# Side-chain swaps in a minibinder against a bacterial PPC domain-containing protein

A methionine sits in a short loop of the target, a bacterial PPC domain-containing protein, with an isoleucine on the strand to either side. Nearby strands and loops add glutamates, arginines and small polar residues, making a surface that is partly hydrophobic and partly charged.

The target sequence is: MFYANIKNNKYLIRLERGEEVNTAIKDFCSKNSIKNAVFSGIGSIENPTLAHYKVNNRKYSEKILMGIFELTNLTGNVGICENELLVHSHISISDDQMNSFGGHLVRSTVSATAEIFLTDLGTSFLKSYNKQIGLKLWDLRPEKN

The helical, 85-residue minibinder starts as: NADEEDRRYLKNRVKTLKQAMALLRRQIAEEEAAASEGGSEEAEKAIKELKQQLRDVKEFMASIRQEAKEELPSMSPEEIEEIFQ

In silico complex, binder last:
Amino acid sequence: MFYANIKNNKYLIRLERGEEVNTAIKDFCSKNSIKNAVFSGIGSIENPTLAHYKVNNRKYSEKILMGIFELTNLTGNVGICENELLVHSHISISDDQMNSFGGHLVRSTVSATAEIFLTDLGTSFLKSYNKQIGLKLWDLRPEKN
Amino acid sequence: NADEEDRRYLKNRVKTLKQAMALLRRQIAEEEAAASEGGSEEAEKAIKELKQQLRDVKEFMASIRQEAKEELPSMSPEEIEEIFQ
Repeated sequence: MFYANIKNNKYLIRLERGEEVNTAIKDFCSKNSIKNAVFSGIGSIENPTLAHYKVNNRKYSEKILMGIFELTNLTGNVGICENELLVHSHISISDDQMNSFGGHLVRSTVSATAEIFLTDLGTSFLKSYNKQIGLKLWDLRPEKN
Repeated sequence: NADEEDRRYLKNRVKTLKQAMALLRRQIAEEEAAASEGGSEEAEKAIKELKQQLRDVKEFMASIRQEAKEELPSMSPEEIEEIFQ
């Protein structure tokens, strides 16, 4: 990967062919001591594994889409859960016929490039397991009343 | 270096697909175990779809393996085989 710090807490990141999107973001944040972040990007990916969460079952349904896709939107965040960086991303993609797909990104390989803008939030908020939803969520203070 | 970039690309593609296969195999095993306790038409359909996805990944892996042999002459057959092991 290539990157530049464009201002204190803001980064431009360019992923190369063969990098895995979530792992690359996790590794970048680890190397730069970033504990909480938000990011967005565009690019080209191949063979994504997408997921959809069902709250009633506490389970993801997962599907692999074979082929090369336009990454029309990558959006996500990074947090700390149980002393480990957790990358959470969702994507929108299109095939060569302009059909669109999307979901929670489990994994995907960069097929040409991915260009990502990442903001370090400069906080230490934690993610924790929420029993009611069954997911690891930012542990934030509820609004009173 | 183009040869290193091509090798890295192949290694990472194969790694991602191996992780997908491992997940699919686990999902199939979980569905088959649940179905043996009380099978349904929906469970059988889910297992069939998961097995089809696993076949699709295997076929793509085989196509990548063949492409590497034809298009990456700087890699020995042993190097290619190691990546797919």

All structures and changes in binding described here come from computation, not from experiment. Each mutant is compared with the reference, the best design up to that point, and every swap is made in the binder.

## Q53K

Q53K, in the second helix, is computed to be unfavorable. Neither the starting design nor this mutant takes up a reliable position on the target, so no contacts can explain what the added positive charge costs. The starting design remains the reference.

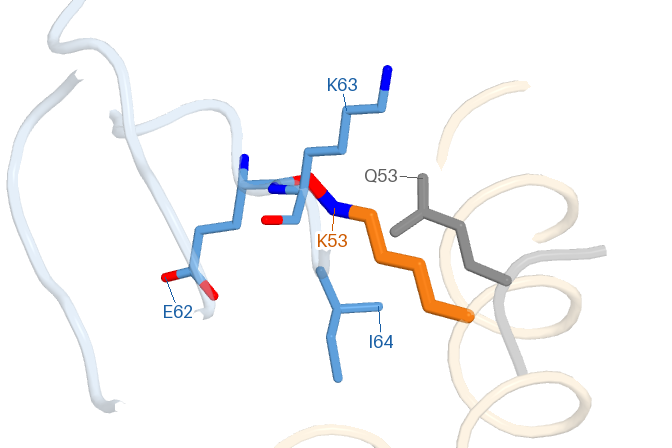
Q53K is shown with target E62, K63 and I64, with the old side chain in gray, the new one in orange and target residues in blue. These views use one predicted model apiece and draw its polar contacts as dashes; the text follows the consensus of the predictions, so the two can differ.

## F60W

With F60W, also in the second helix, predicted binding is improved. The phenylalanine design has no dependable placement, whereas the mutant docks with its tryptophan against target N47, M66, G67 and I68. The larger ring plausibly covers more of this patch, where glycine leaves room to approach the backbone and methionine and isoleucine offer nonpolar surface. W60 is carried forward.

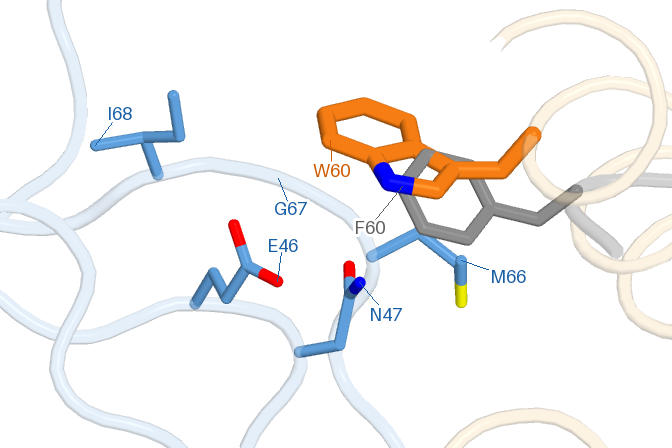
F60W is shown with target E46, N47, M66, G67 and I68.

## L24R

L24R makes a poorer predicted binder. In the reference, this first-helix leucine rests against target I64; with arginine, the binder's placement becomes uncertain. A charged side chain is probably ill suited to covering an isoleucine, and L24 stays.

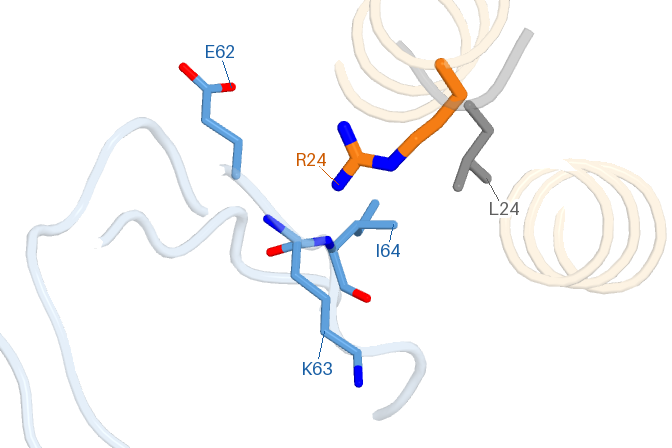
L24R is shown with target E62, K63 and I64.

## Y9M

Predicted affinity increases with Y9M, near the start of the first helix. Tyrosine lies against target R17 and G18, while methionine meets G18 and E19. Binder R13 also settles against target G18 and T109, despite coming close to the like charge of target R17, and binder T16 loses its hydrogen bond to T109. The slimmer side chain may let the helix sit more closely on this loop. The mutant becomes the reference.

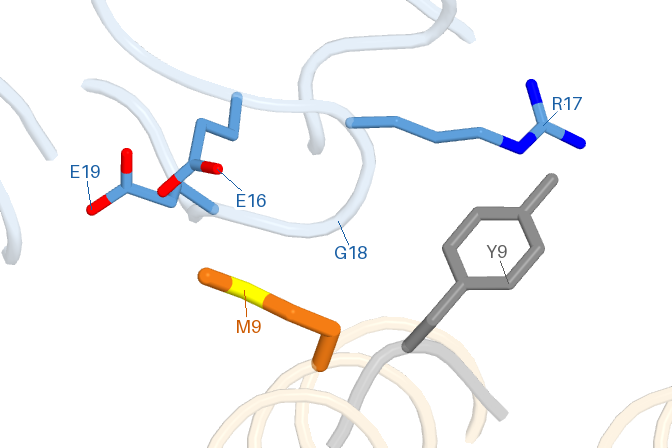
Y9M is shown with target E16, R17, G18 and E19.

## L24Q

For L24Q, predicted binding is greatly reduced. The leucine's contact with target I64 gives way to a complex with no well-defined arrangement. Glutamine is uncharged and close to leucine in size, which suggests that polarity is enough to spoil this contact. The swap is dropped.

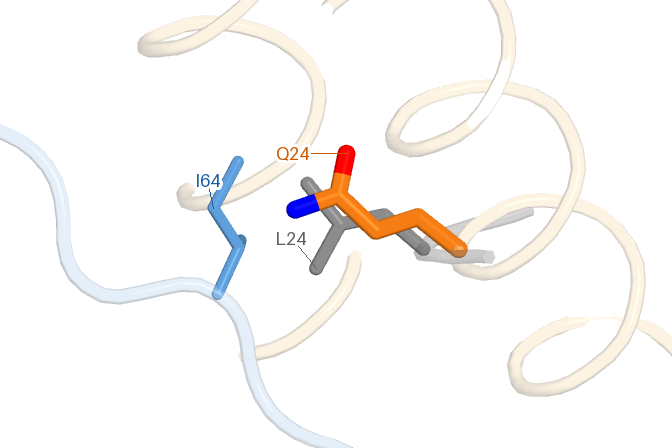
L24Q is shown with target I64.

## Q53T

Q53T gives a better predicted binder. Glutamine only grazes target I64, and threonine grazes both I64 and M66. Elsewhere, binder E5 comes near target E16, a pairing of like charges that would not be expected to help. A short side chain may suit the edge of this nonpolar patch, but such light contacts do not really explain the gain. T53 joins the reference.

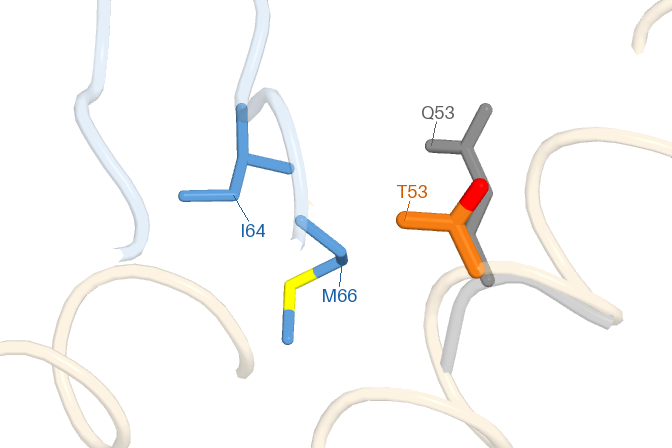
Q53T is shown with target I64 and M66.

## A20L

Predicted affinity decreases sharply with A20L. Alanine in the first helix sits directly against target I64, whereas leucine only brushes N47, T49, I64 and R107. Further along the helix, binder R8 changes its salt-bridge partner from target E19 to E16, M9 leaves G18 and E19, and N12 and R13 pick up contacts with target G18 and R17, respectively. Leucine appears too large for the space and seems to displace the helix. A20 is retained.

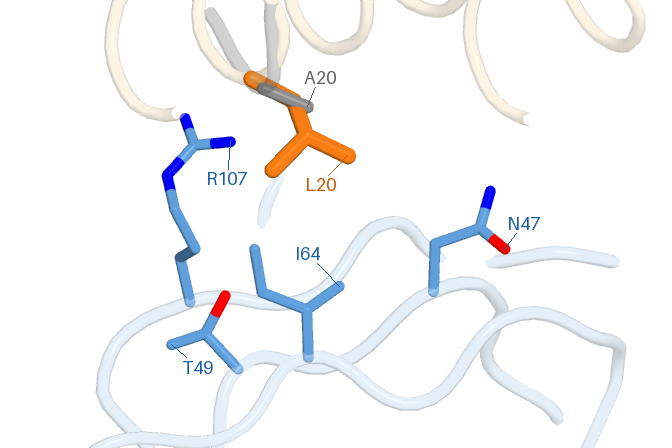
A20L is shown with target N47, T49, I64 and R107, with the old binder overlaid on the new pose.

## A20R/E67K

The pair A20R/E67K is computed to be strongly unfavorable. In the reference, A20 touches target I64 and E67, in the second helix, forms a salt bridge with target R17; the mutant cannot be placed reliably. Arginine could crowd the alanine's space, and lysine would turn an attraction into a repulsion. Either might account for the loss, and neither is kept.

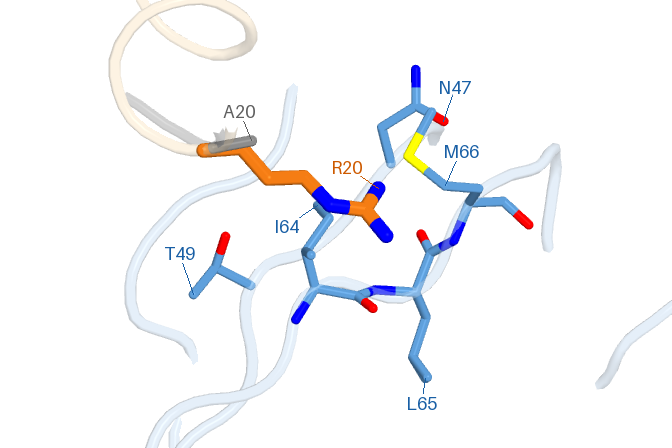
A20R is shown with target N47, T49, I64, L65 and M66, with the mutant overlaid on the earlier design's pose.

## R13T

R13T is a much poorer predicted binder. The arginine extends from the first helix to form a salt bridge with target E46 and lies against G18 and T109. Threonine has neither its reach nor its charge, and the docking becomes uncertain. Those interactions apparently outweigh any repulsion from nearby target R17, and R13 stays.

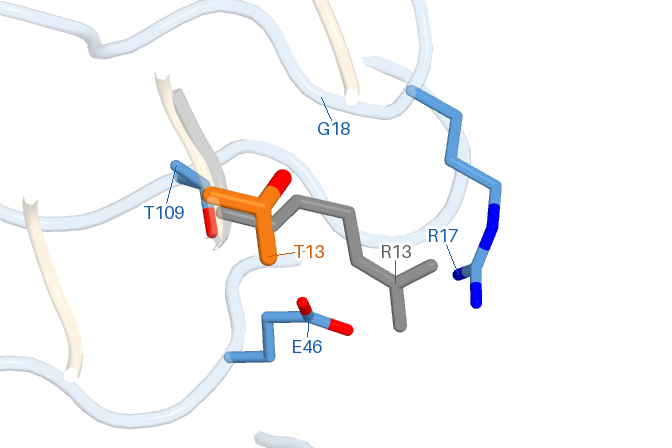
R13T is shown with target R17, G18, E46 and T109, with the mutant overlaid on the earlier design's pose.

## L17T

With L17T, predicted binding is markedly reduced. This first-helix leucine leans on target N47, while the shorter threonine keeps no consistent contact. Binder R8 and M9 both lose target E19, and R13 leaves G18. New contacts, from binder M9 to target R17, L23 to I64 and T16 to T109, the last a hydrogen bond, do not compensate. Leucine's bulk probably helps seat the helix, and the reference is unchanged.

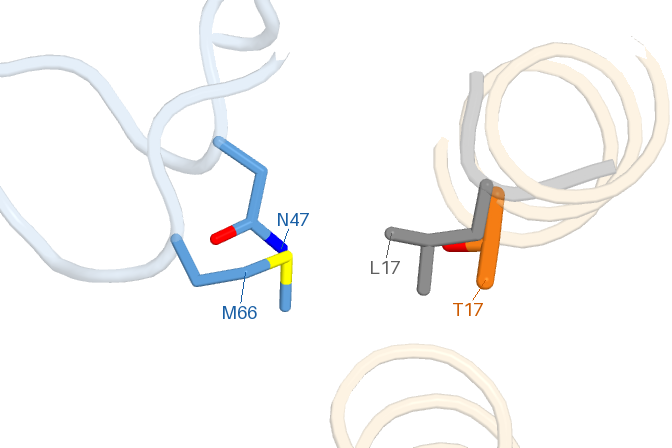
L17T is shown with target N47 and M66.

## R13E/L23Y

Predicted affinity decreases steeply for R13E/L23Y. The reference has R13 paired with target E46 and L23 lying against target E62, but the mutant finds no clear position. Glutamate would face a like charge at E46, consistent with the cost of removing arginine in R13T. The tyrosine's own effect cannot be separated out, and both swaps are discarded.

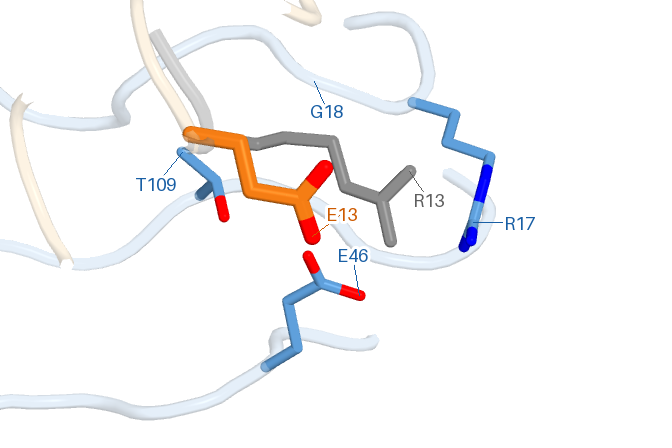
R13E is shown with target R17, G18, E46 and T109, with the mutant overlaid on the earlier design's pose.

## L24M

L24M is computed to be unfavorable. Methionine keeps the contact that leucine makes with target I64, although the distant salt bridge between binder R8 and target E19 is lost. Unlike arginine and glutamine, this nonpolar side chain preserves a defined complex, but branched leucine may fit the isoleucine more snugly. L24 remains.

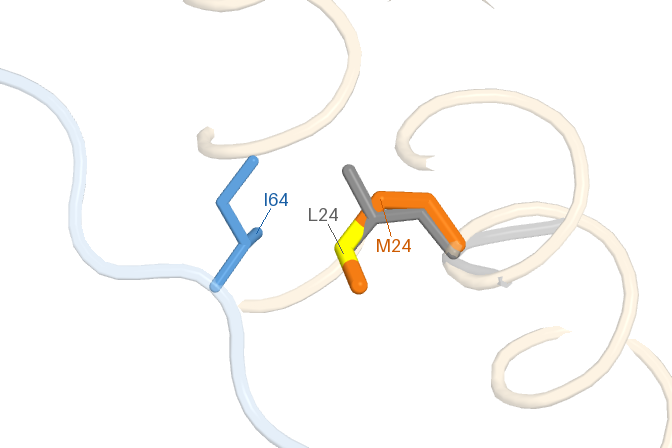
L24M is shown with target I64.

## D56L

Predicted binding is essentially unchanged by D56L, in the second helix. Aspartate and leucine alike only skim target M66, so the position probably lies too far out for a nonpolar side chain to bury much surface. The reference keeps D56.

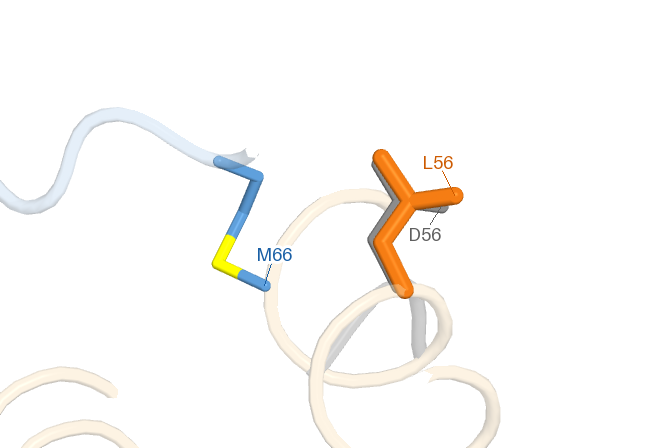
D56L is shown with target M66.

## N12H/D56L

N12H/D56L makes a far poorer predicted binder. In the reference, N12 in the first helix hydrogen-bonds to the backbone of target G18, and D56 lightly touches M66; the mutant has no trustworthy placement. Because D56L alone makes little difference, histidine is the likely cause. Its ring may be unable to reproduce the amide's hydrogen bond in the space available. Neither swap is adopted.

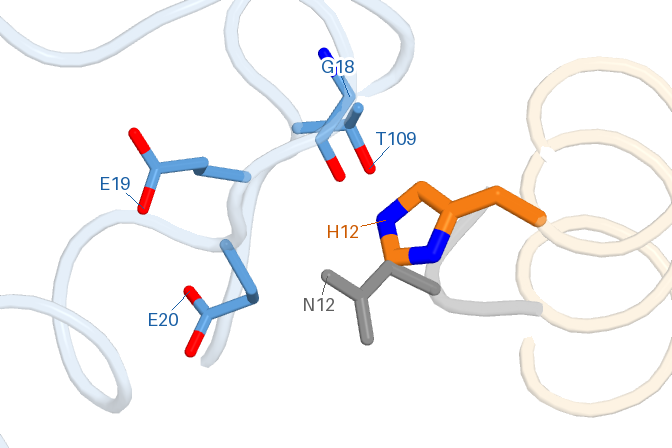
N12H is shown with target G18, E19, E20 and T109.

## Q19L/I64L

With Q19L/I64L, predicted affinity increases. Binder Q19, in the first helix, both hydrogen-bonds to target R107 and lies against it; leucine gives up the bond but keeps the contact, plausibly along the arginine's nonpolar stem. Binder position 64, in the second helix, has no lasting target contact with either side chain, though leucine generally favors helices more than isoleucine does. The gain cannot be assigned to one swap, and both enter the reference.

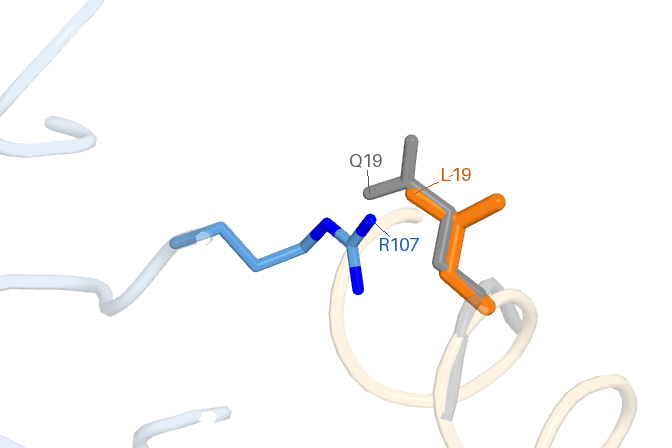
Q19L is shown with target R107.

## M9L

M9L leaves predicted affinity about the same. Leucine meets target G18 and E19 just as methionine does, while binder E5 moves near the like charge of E19. Either aliphatic side chain seems adequate here, and M9 is kept.

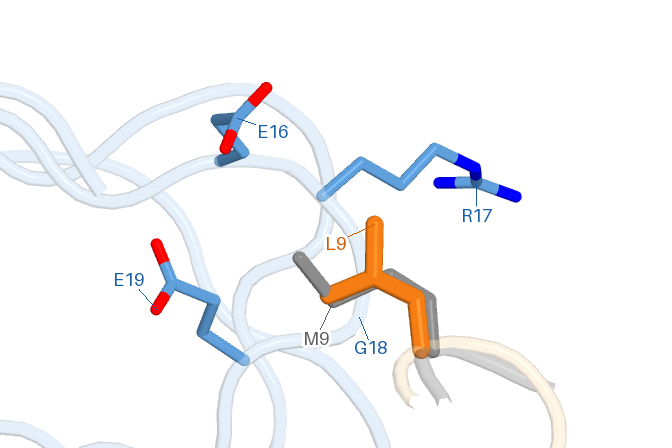
M9L is shown with target E16, R17, G18 and E19.

## The resulting design and its interface

The best design overall carries Y9M/Q19L/Q53T/F60W/I64L. It is a far better predicted binder than the starting design, and its interface is modelled with confidence.

Its sequence is: NADEEDRRMLKNRVKTLKLAMALLRRQIAEEEAAASEGGSEEAEKAIKELKQTLRDVKEWMASLRQEAKEELPSMSPEEIEEIFQ

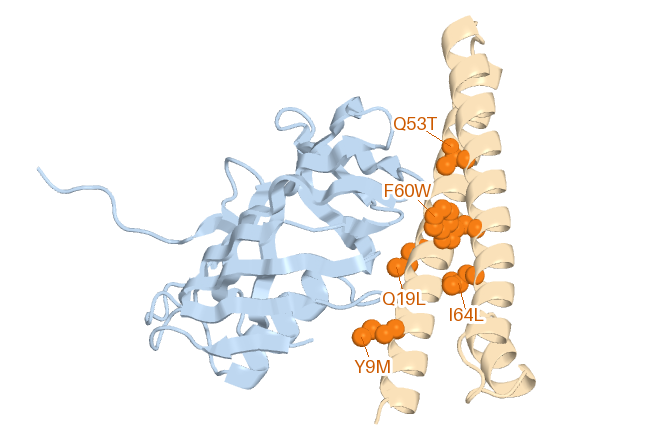
The whole final complex is shown with the target in pale blue, the binder in pale orange and the side chains that differ from the start as orange spheres.

The predictions favor nonpolar cover for the target's I64–I68 stretch. From the second helix, a large aromatic, W60, spans target E46, N47, M66, G67 and I68, with V57 alongside on M66. From the first, a small A20 and a branched L24 meet target I64, and L17 supplies bulk against N47. Binder T16 and L19 lie on target R107, while L23 and Q27 engage target E62, the latter through a backbone hydrogen bond.

Around the target's R17–E19 loop, the predictions favor matched polar partners. Binder R13 pairs with target E46, N12 bonds to the G18 backbone, and methionine or leucine at position 9 covers G18 and E19. Salt bridges from binder R8 to target E19 and from E67 to target R17 complete the set, although neither is tested on its own. At the margins, threonine is preferred to glutamine at binder position 53, and position 56 accepts aspartate or leucine.

The computed results argue against enlarging A20, shortening L17, removing the long positive side chain of R13, or replacing L24, above all with a polar residue. Histidine at position 12 is probably also best avoided.